The starting design is a nanobody that sits against a PPOX class F420-dependent oxidoreductase, using all three of its CDR loops to reach a site made mostly of target loops. The structures and binding effects described here come from computation, and none is an experimental finding.

Target sequence: MSAQLSDRAKALIDGKSFAVVSTIQPDGSPQSSVVWVKRDGEDILFSTVEGRRKHLNMVKDPRITLLVNPADSPYEYLEARGTVTLTREGGRELIDELAAKYRGVDTYTWDGPDDVRVVVRLTPSKVVGGI

Starting nanobody: QVQLVETGGGLVQPGGSLRLSCAASGFSVDDYFMGWARQVPGKGLEWVSRINPAGTIYYQDSVKGRFTISRDNAKSTVYLQMNSLKPEDTAVYYCAKDDDTPPPEGYLWGQGTQVTVSS

Modelled complex:
């Protein structure tokens, strides 16, 4: 069962917002990291690399939270809770799109030669916060 | 404070060996991609070797069979054993930690250690 994003939440994700993703470690403790995001309808996409801690965590337990707030307001925020799907297809394209969105460059060039980019698709089941 | 400190560089003759050490503080080395990059004179920065949290290892082709990356999580240290050194291995070697943050600001780098392979 999916939750809908408000128009304000969609605008926040469509902008150059930085998101905090929290994943579940094998011992149940949280692990947080910062990601670039984009939107696909009601879904939220971000990029990772196979073998990163967040990737290993999400493979084992796909439940995450994602929190975004505007750079100029600590009191507005979106928290999206849900599960993710992980796909390799489109991974290079997504990181390049995100680099263009956030940094204005055509390609993202900092990956190692053997890195495999992964599309992480969050389908929110619950949306919380003042947006 | 998160820090990386490289040691073990120096001058060595062709065919010689060095072991580089990267002492990490402020984090667990088994939670991140860790690696070695080098700045070769006239060629820019290039990856040499990387190890990920699962223990998967990458080597660039020119060092395979000669270099070995390893880590000791109890000592918070990453190593690069460099054998059969060649003049083209001359570079500043940097230890790197993937912060898993939006690039290009997503890597923490040490200050580097010079390796010179010369007669």
């Amino acid at each position: 069962m999916s939750a809908q994003l408000s128009d304000r939440a969609k605008a926040l994700i469509d902008g150059k917002s930085f998101a905090v993703v929290s994943t579940i470690q094998p011992d149940g403790s949280p692990q947080s990291s910062v990601v670039w995001v984009k939107r696909d309808g009601e879904d939220i996409l971000f990029s990772t690399v196979e073998g990163r801690r967040k990737h290993l965590n999400m493979v084992k337990d796909p439940r995450i939270t994602l929190l975004v707030n505007p750079a100029d307001s600590p009191y507005e925020y979106l928290e999206a809770r849900g599960t993710v799907t992980l796909t390799r297809e489109g991974g290079r394209e997504l990181i390049d799109e995100l680099a263009a969105k956030y940094r204005g460059v055509d390609t993202y060039t900092w990956d190692g030669p053997d890195d495999v980019r992964v599309v992480v698709r969050l389908t929110p089941s619950k949306v919380v916060g003042g947006i | 404070q998160v820090q990386l400190v490289e040691t073990g560089g120096g001058l060595v003759q062709p065919g010689g060996s060095l072991r580089l050490s990267c002492a990490a503080s402020g984090f667990s080395v088994d939670d991140y991609f860790m690696g070695w990059a080098r700045q070769v004179p006239g060629k820019g920065l290039e990856w040499v070797s990387r190890i990920n949290p699962a223990g998967t290892i990458y080597y660039q082709d020119s060092v395979k069979g000669r270099f070995t990356i390893s880590r000791d999580n109890a000592k918070s240290t990453v190593y690069l054993q460099m054998n059969s050194l060649k003049p083209e291995d001359t570079a500043v070697y940097y230890c790197a930690k993937d912060d898993d943050t939006p690039p290009p600001e997503g890597y923490l780098w040490g200050q580097g250690t010079q390796v010179t392979v010369s007669s």

Residues are numbered sequentially along each chain, without an antibody numbering scheme. The binder's D31 forms a salt bridge with target R53, while its D98 and D100 engage a basic patch at target R52 and K54. The charges run the other way where binder R50 meets target D115, with binder W47 and Y58 resting on nearby target P113. In CDR3, P102 lies against a hydrophobic surface that includes target V35 and W36. Each mutant is compared with the parent, meaning the best design so far.

If P103G is applied to the binder, predicted binding goes up. This CDR3 proline only grazes target R103 and Y108, and the glycine does the same while also brushing target W110. Elsewhere, binder R50 gains a salt bridge with target D114. Glycine's freer backbone may let the loop settle more comfortably. This mutant becomes the parent.

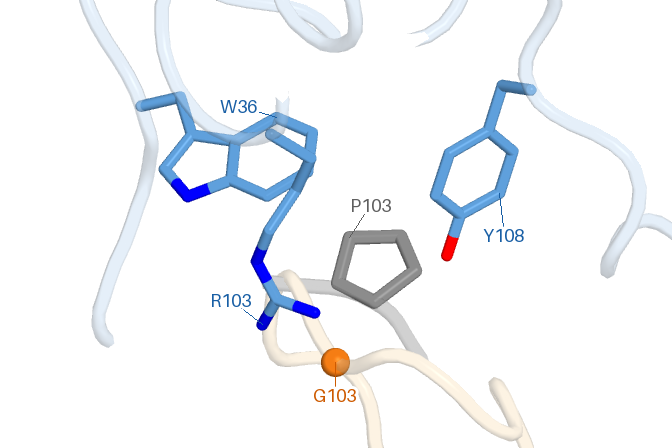
P103G is shown with target W36, R103 and Y108, with the old side chain in gray, the new residue in orange and the target's residues in blue. These views use one predicted model apiece and draw its polar contacts as dashes; the description keeps to bonds found in a majority of the models.

Let's talk about P53R. It badly hurts predicted binding. The CDR2 proline rests against target G51, whereas the arginine cannot be placed with any certainty. A long, positive side chain may be hard to fit beside target R52 and R53, though there are no reliable contacts to confirm this. The parent keeps its proline.

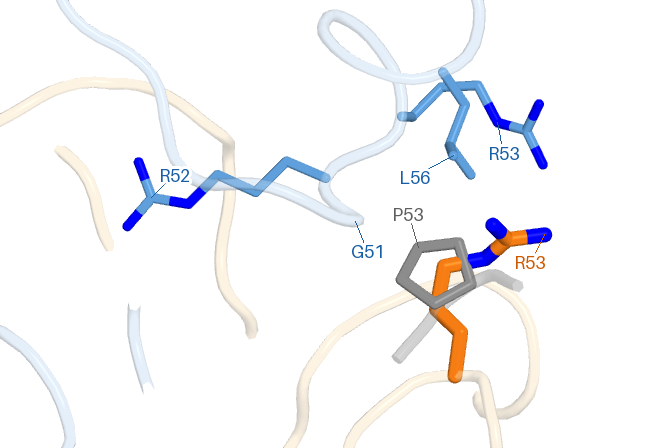
P53R is shown with target G51, R52, R53 and L56.

For predicted binding, the combination of T56V and E105N is beneficial. Binder position 56, in CDR2, makes no lasting target contact as either residue. In CDR3, E105 leans on target W110 in the parent, and the asparagine only skims it. These contacts do not explain the gain, and neither mutation can be credited alone. Both are carried forward.

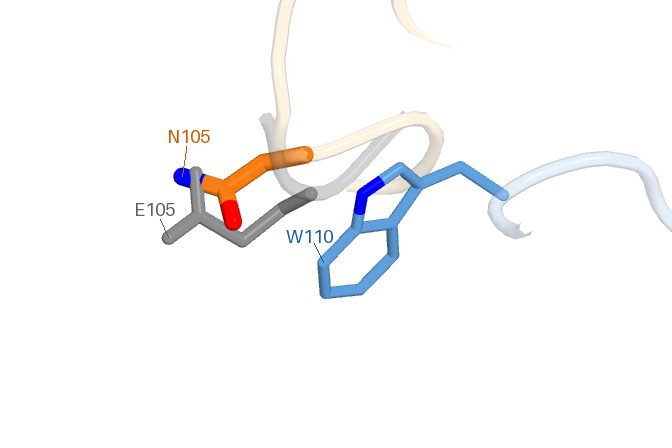
E105N is shown with target W110.

With F33I applied, binding is expected to rise. The CDR1 phenylalanine lies against target V49, G51 and R52, while the smaller isoleucine makes only light contact with target V49, E50, R52 and D115. Binder R50 now presses against target D114, although binder G103 loses a backbone hydrogen bond to target Y108. Less bulk here may help neighboring residues seat themselves. The isoleucine joins the parent.

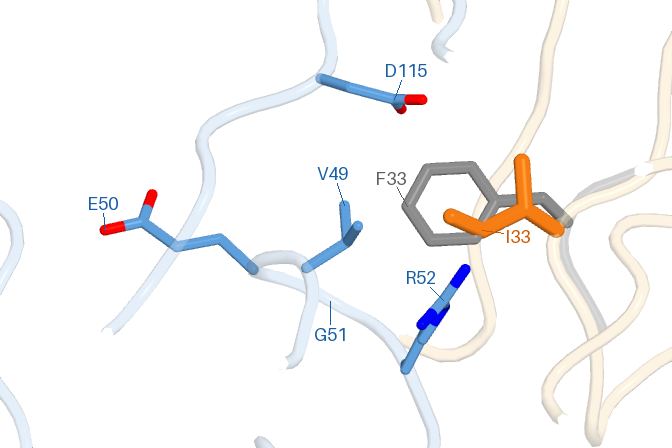
F33I is shown with target V49, E50, G51, R52 and D115.

Consider D99N. It helps modelled binding, even though this CDR3 position has no persistent target contact before or after. Further along the loop, G103 regains its hydrogen bond to target Y108, and binder P104 trades a backbone hydrogen bond to target W110 for packing against target R103 and W110. Removing the charge may therefore act indirectly, through the shape of the loop. The mutation is kept.

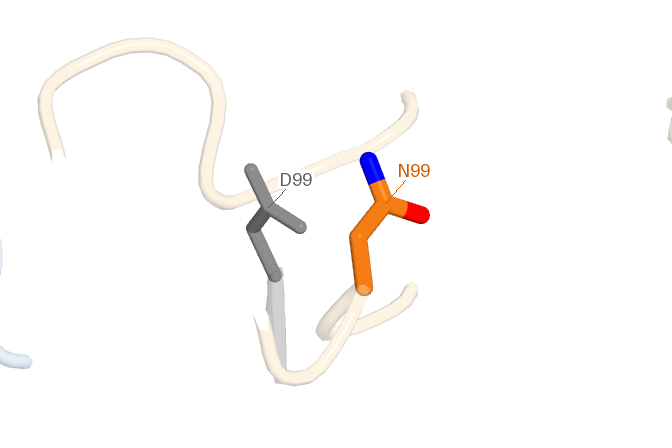
D99N is shown with no target residue close enough to be drawn.

For computed binding, P102M is detrimental. The parent's CDR3 proline sits on target V35 and W36, and methionine extends that contact to target F18 and V34. Binder T101 gains a backbone hydrogen bond to target R52, while binder P53 loses its packing there. The wider hydrophobic contact may not repay the loss of proline's rigidity, so P102 stays.

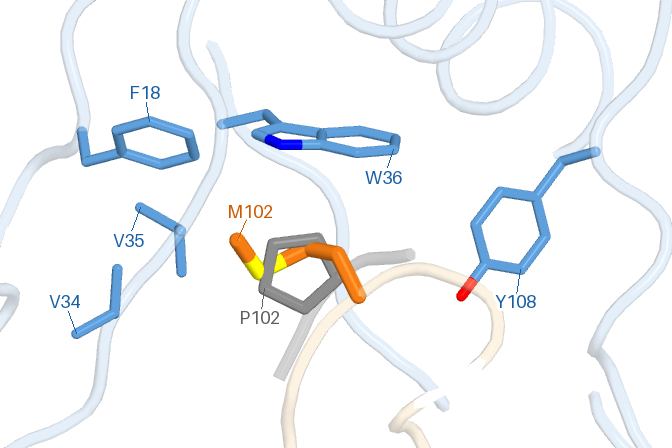
P102M is shown with target F18, V34, V35, W36 and Y108.

If D30E is introduced, predicted binding goes down. Either acid at this CDR1 position only just reaches target R53. The charge is the same, and the contacts offer no explanation for the decline. The parent is unchanged.

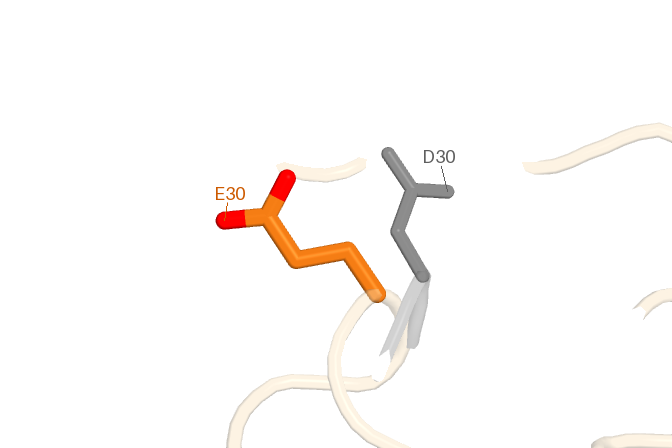
D30E is shown with no target residue near enough to appear.

Let's look at R50Q. It hurts predicted binding. The CDR2 arginine lies along target D114 and forms salt bridges with target D114 and D115, while glutamine merely brushes the target loop from G112 to D115. Binder Y107 picks up packing against target G112 and a hydrogen bond to D115, but these apparently cannot replace the charge pairing. Arginine is retained.

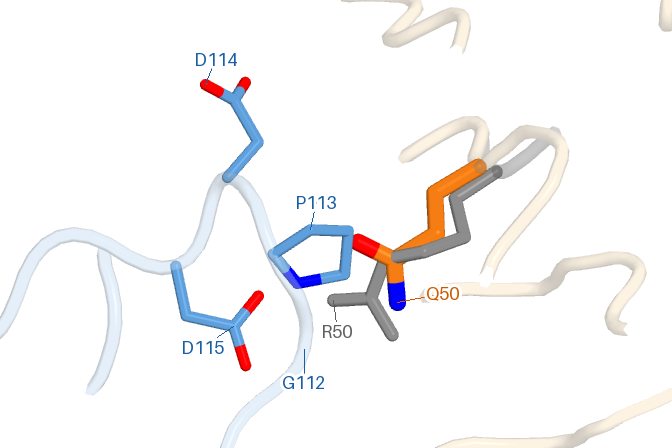
R50Q is shown with target G112, P113, D114 and D115.

For modelled binding, D31K is severely detrimental. The CDR1 aspartate forms a salt bridge with target R53, which the lysine hardly touches. Among other shifts, binder P53 comes away from target G51 and R52, and binder Y58 from target P113. Replacing an attraction with a like charge probably unsettles the fit, and the mutant is dropped.

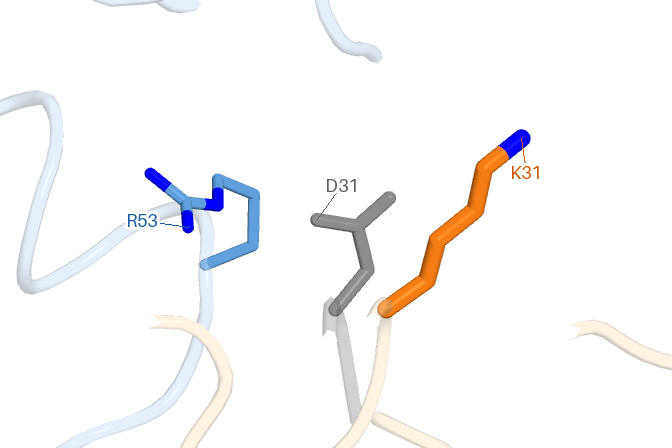
D31K is shown with target R53.

If V56T and T101I are applied together, binding is predicted to fall. Binder position 56 still has no stable target contact on returning to threonine. In CDR3, T101 grazes target V34 and Y108, and isoleucine adds only a light touch on target R52. Binder I33 takes over from P53 against target G51 and R52, and the salt bridge from binder D31 to target R53 disappears. That loss may matter, but it cannot be assigned to either mutation. Neither is kept.

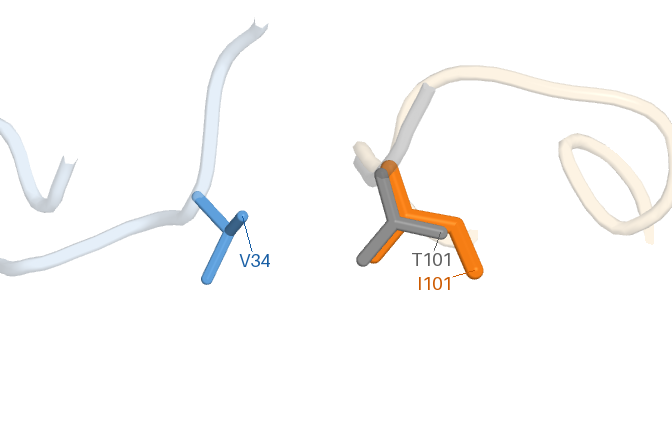
T101I is shown with target V34.

Let's talk about P53A. It leaves predicted binding about the same. The parent's proline rests on target G51 and R52, whereas alanine forms a backbone-to-backbone hydrogen bond with target G51 and sits against target R53. Unlike proline, alanine has a backbone NH to donate, and its new contacts seem to balance those lost. With no clear gain, the parent stands.

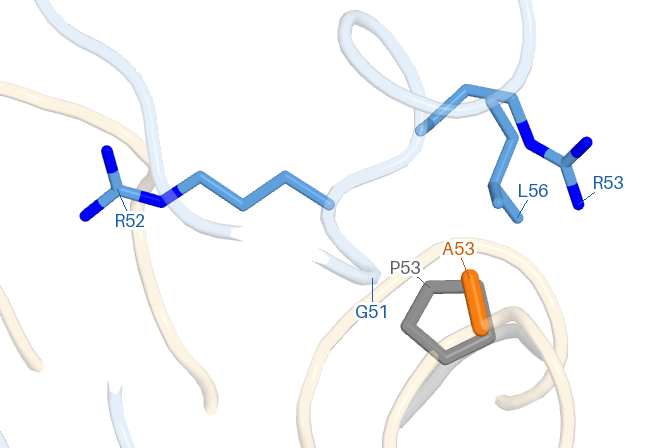
P53A is shown with target G51, R52, R53 and L56.

For predicted binding, P53Y is strongly detrimental. Tyrosine exchanges proline's contacts with target G51 and R52 for contacts with target R53 and L56. Elsewhere in CDR2, R50 loses its salt bridge to target D114, A54 leaves target L56, and Y58 leaves target P113. Taken with the arginine and alanine mutants, this suggests that the position has room only for a small residue. Proline remains.

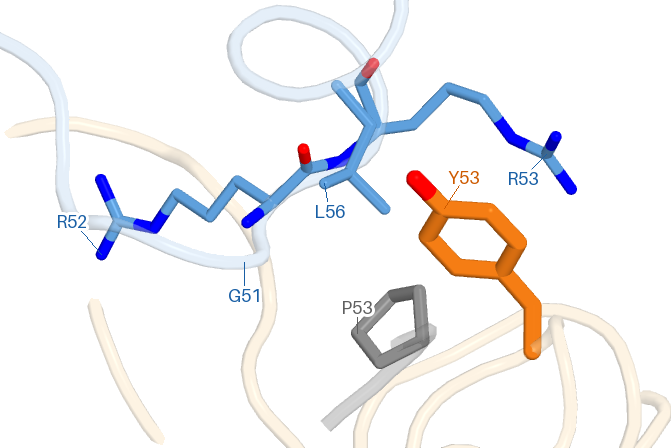
P53Y is shown with target G51, R52, R53 and L56.

When R50K is applied, computed binding drops. Lysine preserves the salt bridge with target D115 but gives up arginine's packing and charge pairing with target D114. Binder D31 also loses its salt bridge to target R53. Positive charge alone seems insufficient, perhaps because arginine's broad guanidinium group spans neighboring acids better than lysine's compact amine. The mutant is set aside.

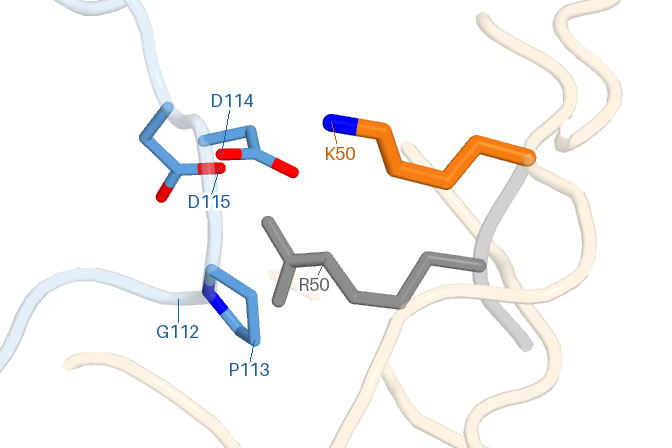
R50K is shown with target G112, P113, D114 and D115.

Consider R50D. It greatly weakens predicted binding. The salt bridges to target D114 and D115 vanish, and the aspartate holds no consistent contact with the target. Repulsion from this acidic loop would explain why it fares worse than glutamine or lysine. The parent keeps R50.

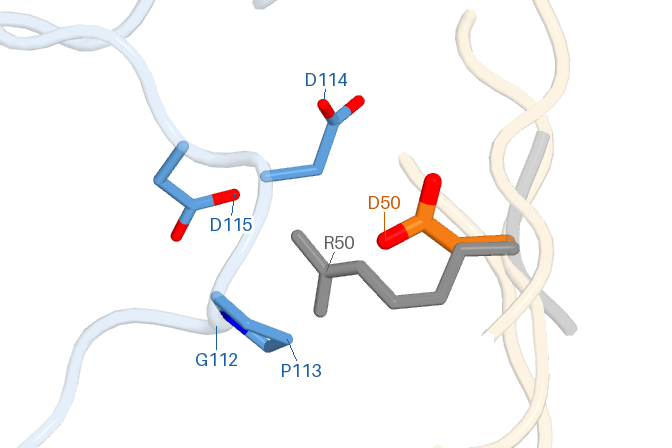
R50D is shown with target G112, P113, D114 and D115.

For expected binding, D100R is highly detrimental. The CDR3 aspartate nestles against target R52 and forms salt bridges with target R52 and K54. Arginine still lies against R52, but loses those bridges and brings its positive charge close to K54. The pairing of binder D31 with target R53 is lost as well. Charge repulsion is the likely cause, and the mutation is not kept.

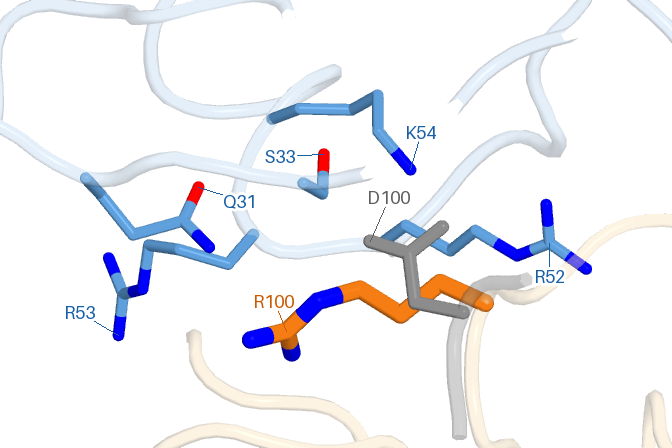
D100R is shown with target Q31, S33, R52, R53 and K54.

The best design overall carries F33I, T56V, D99N, P103G and E105N. It is predicted to bind far better than the starting nanobody, and its interface is modelled with confidence.

Final nanobody: QVQLVETGGGLVQPGGSLRLSCAASGFSVDDYIMGWARQVPGKGLEWVSRINPAGVIYYQDSVKGRFTISRDNAKSTVYLQMNSLKPEDTAVYYCAKDNDTPGPNGYLWGQGTQVTVSS

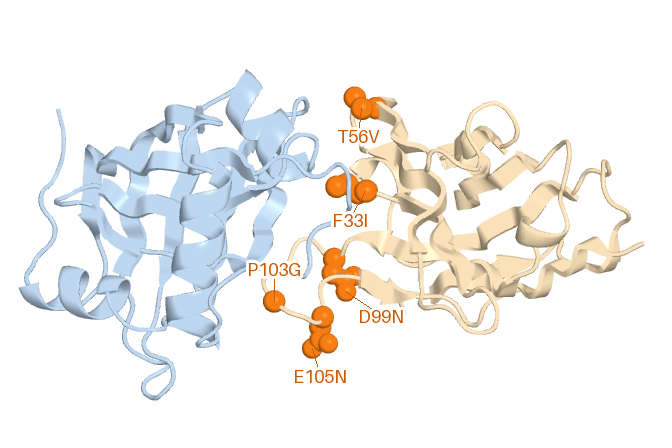
The whole final complex is shown with the target in pale blue, the binder in pale orange and the side chains that differ from the start as orange spheres.

Against this target, the predictions favor a binder that complements both the basic and the acidic loop. Acidic side chains at binder positions 31, 98 and 100 meet target R52, R53 and K54, and reversing the charge at 31 or 100 is very costly. Facing target D114 and D115, binder position 50 does best as arginine, ahead of lysine, glutamine and especially aspartate. The binder's aromatic W47 and Y58 add packing against target P113, though alternatives are untested.

The predictions also favor compact residues: proline or alanine at binder position 53, isoleucine over phenylalanine at 33, and proline over methionine at 102, against target V35 and W36. Glycine at binder 103 offers its backbone to target Y108, while binder P104 rests on target R103 and W110. Away from the close contacts, they prefer binder D30 and N99, along with V56 and N105 as a pair. What they advise against is bulk at binder position 53, a like charge opposite either charged loop, and changes that sacrifice the salt bridges on those loops for packing elsewhere.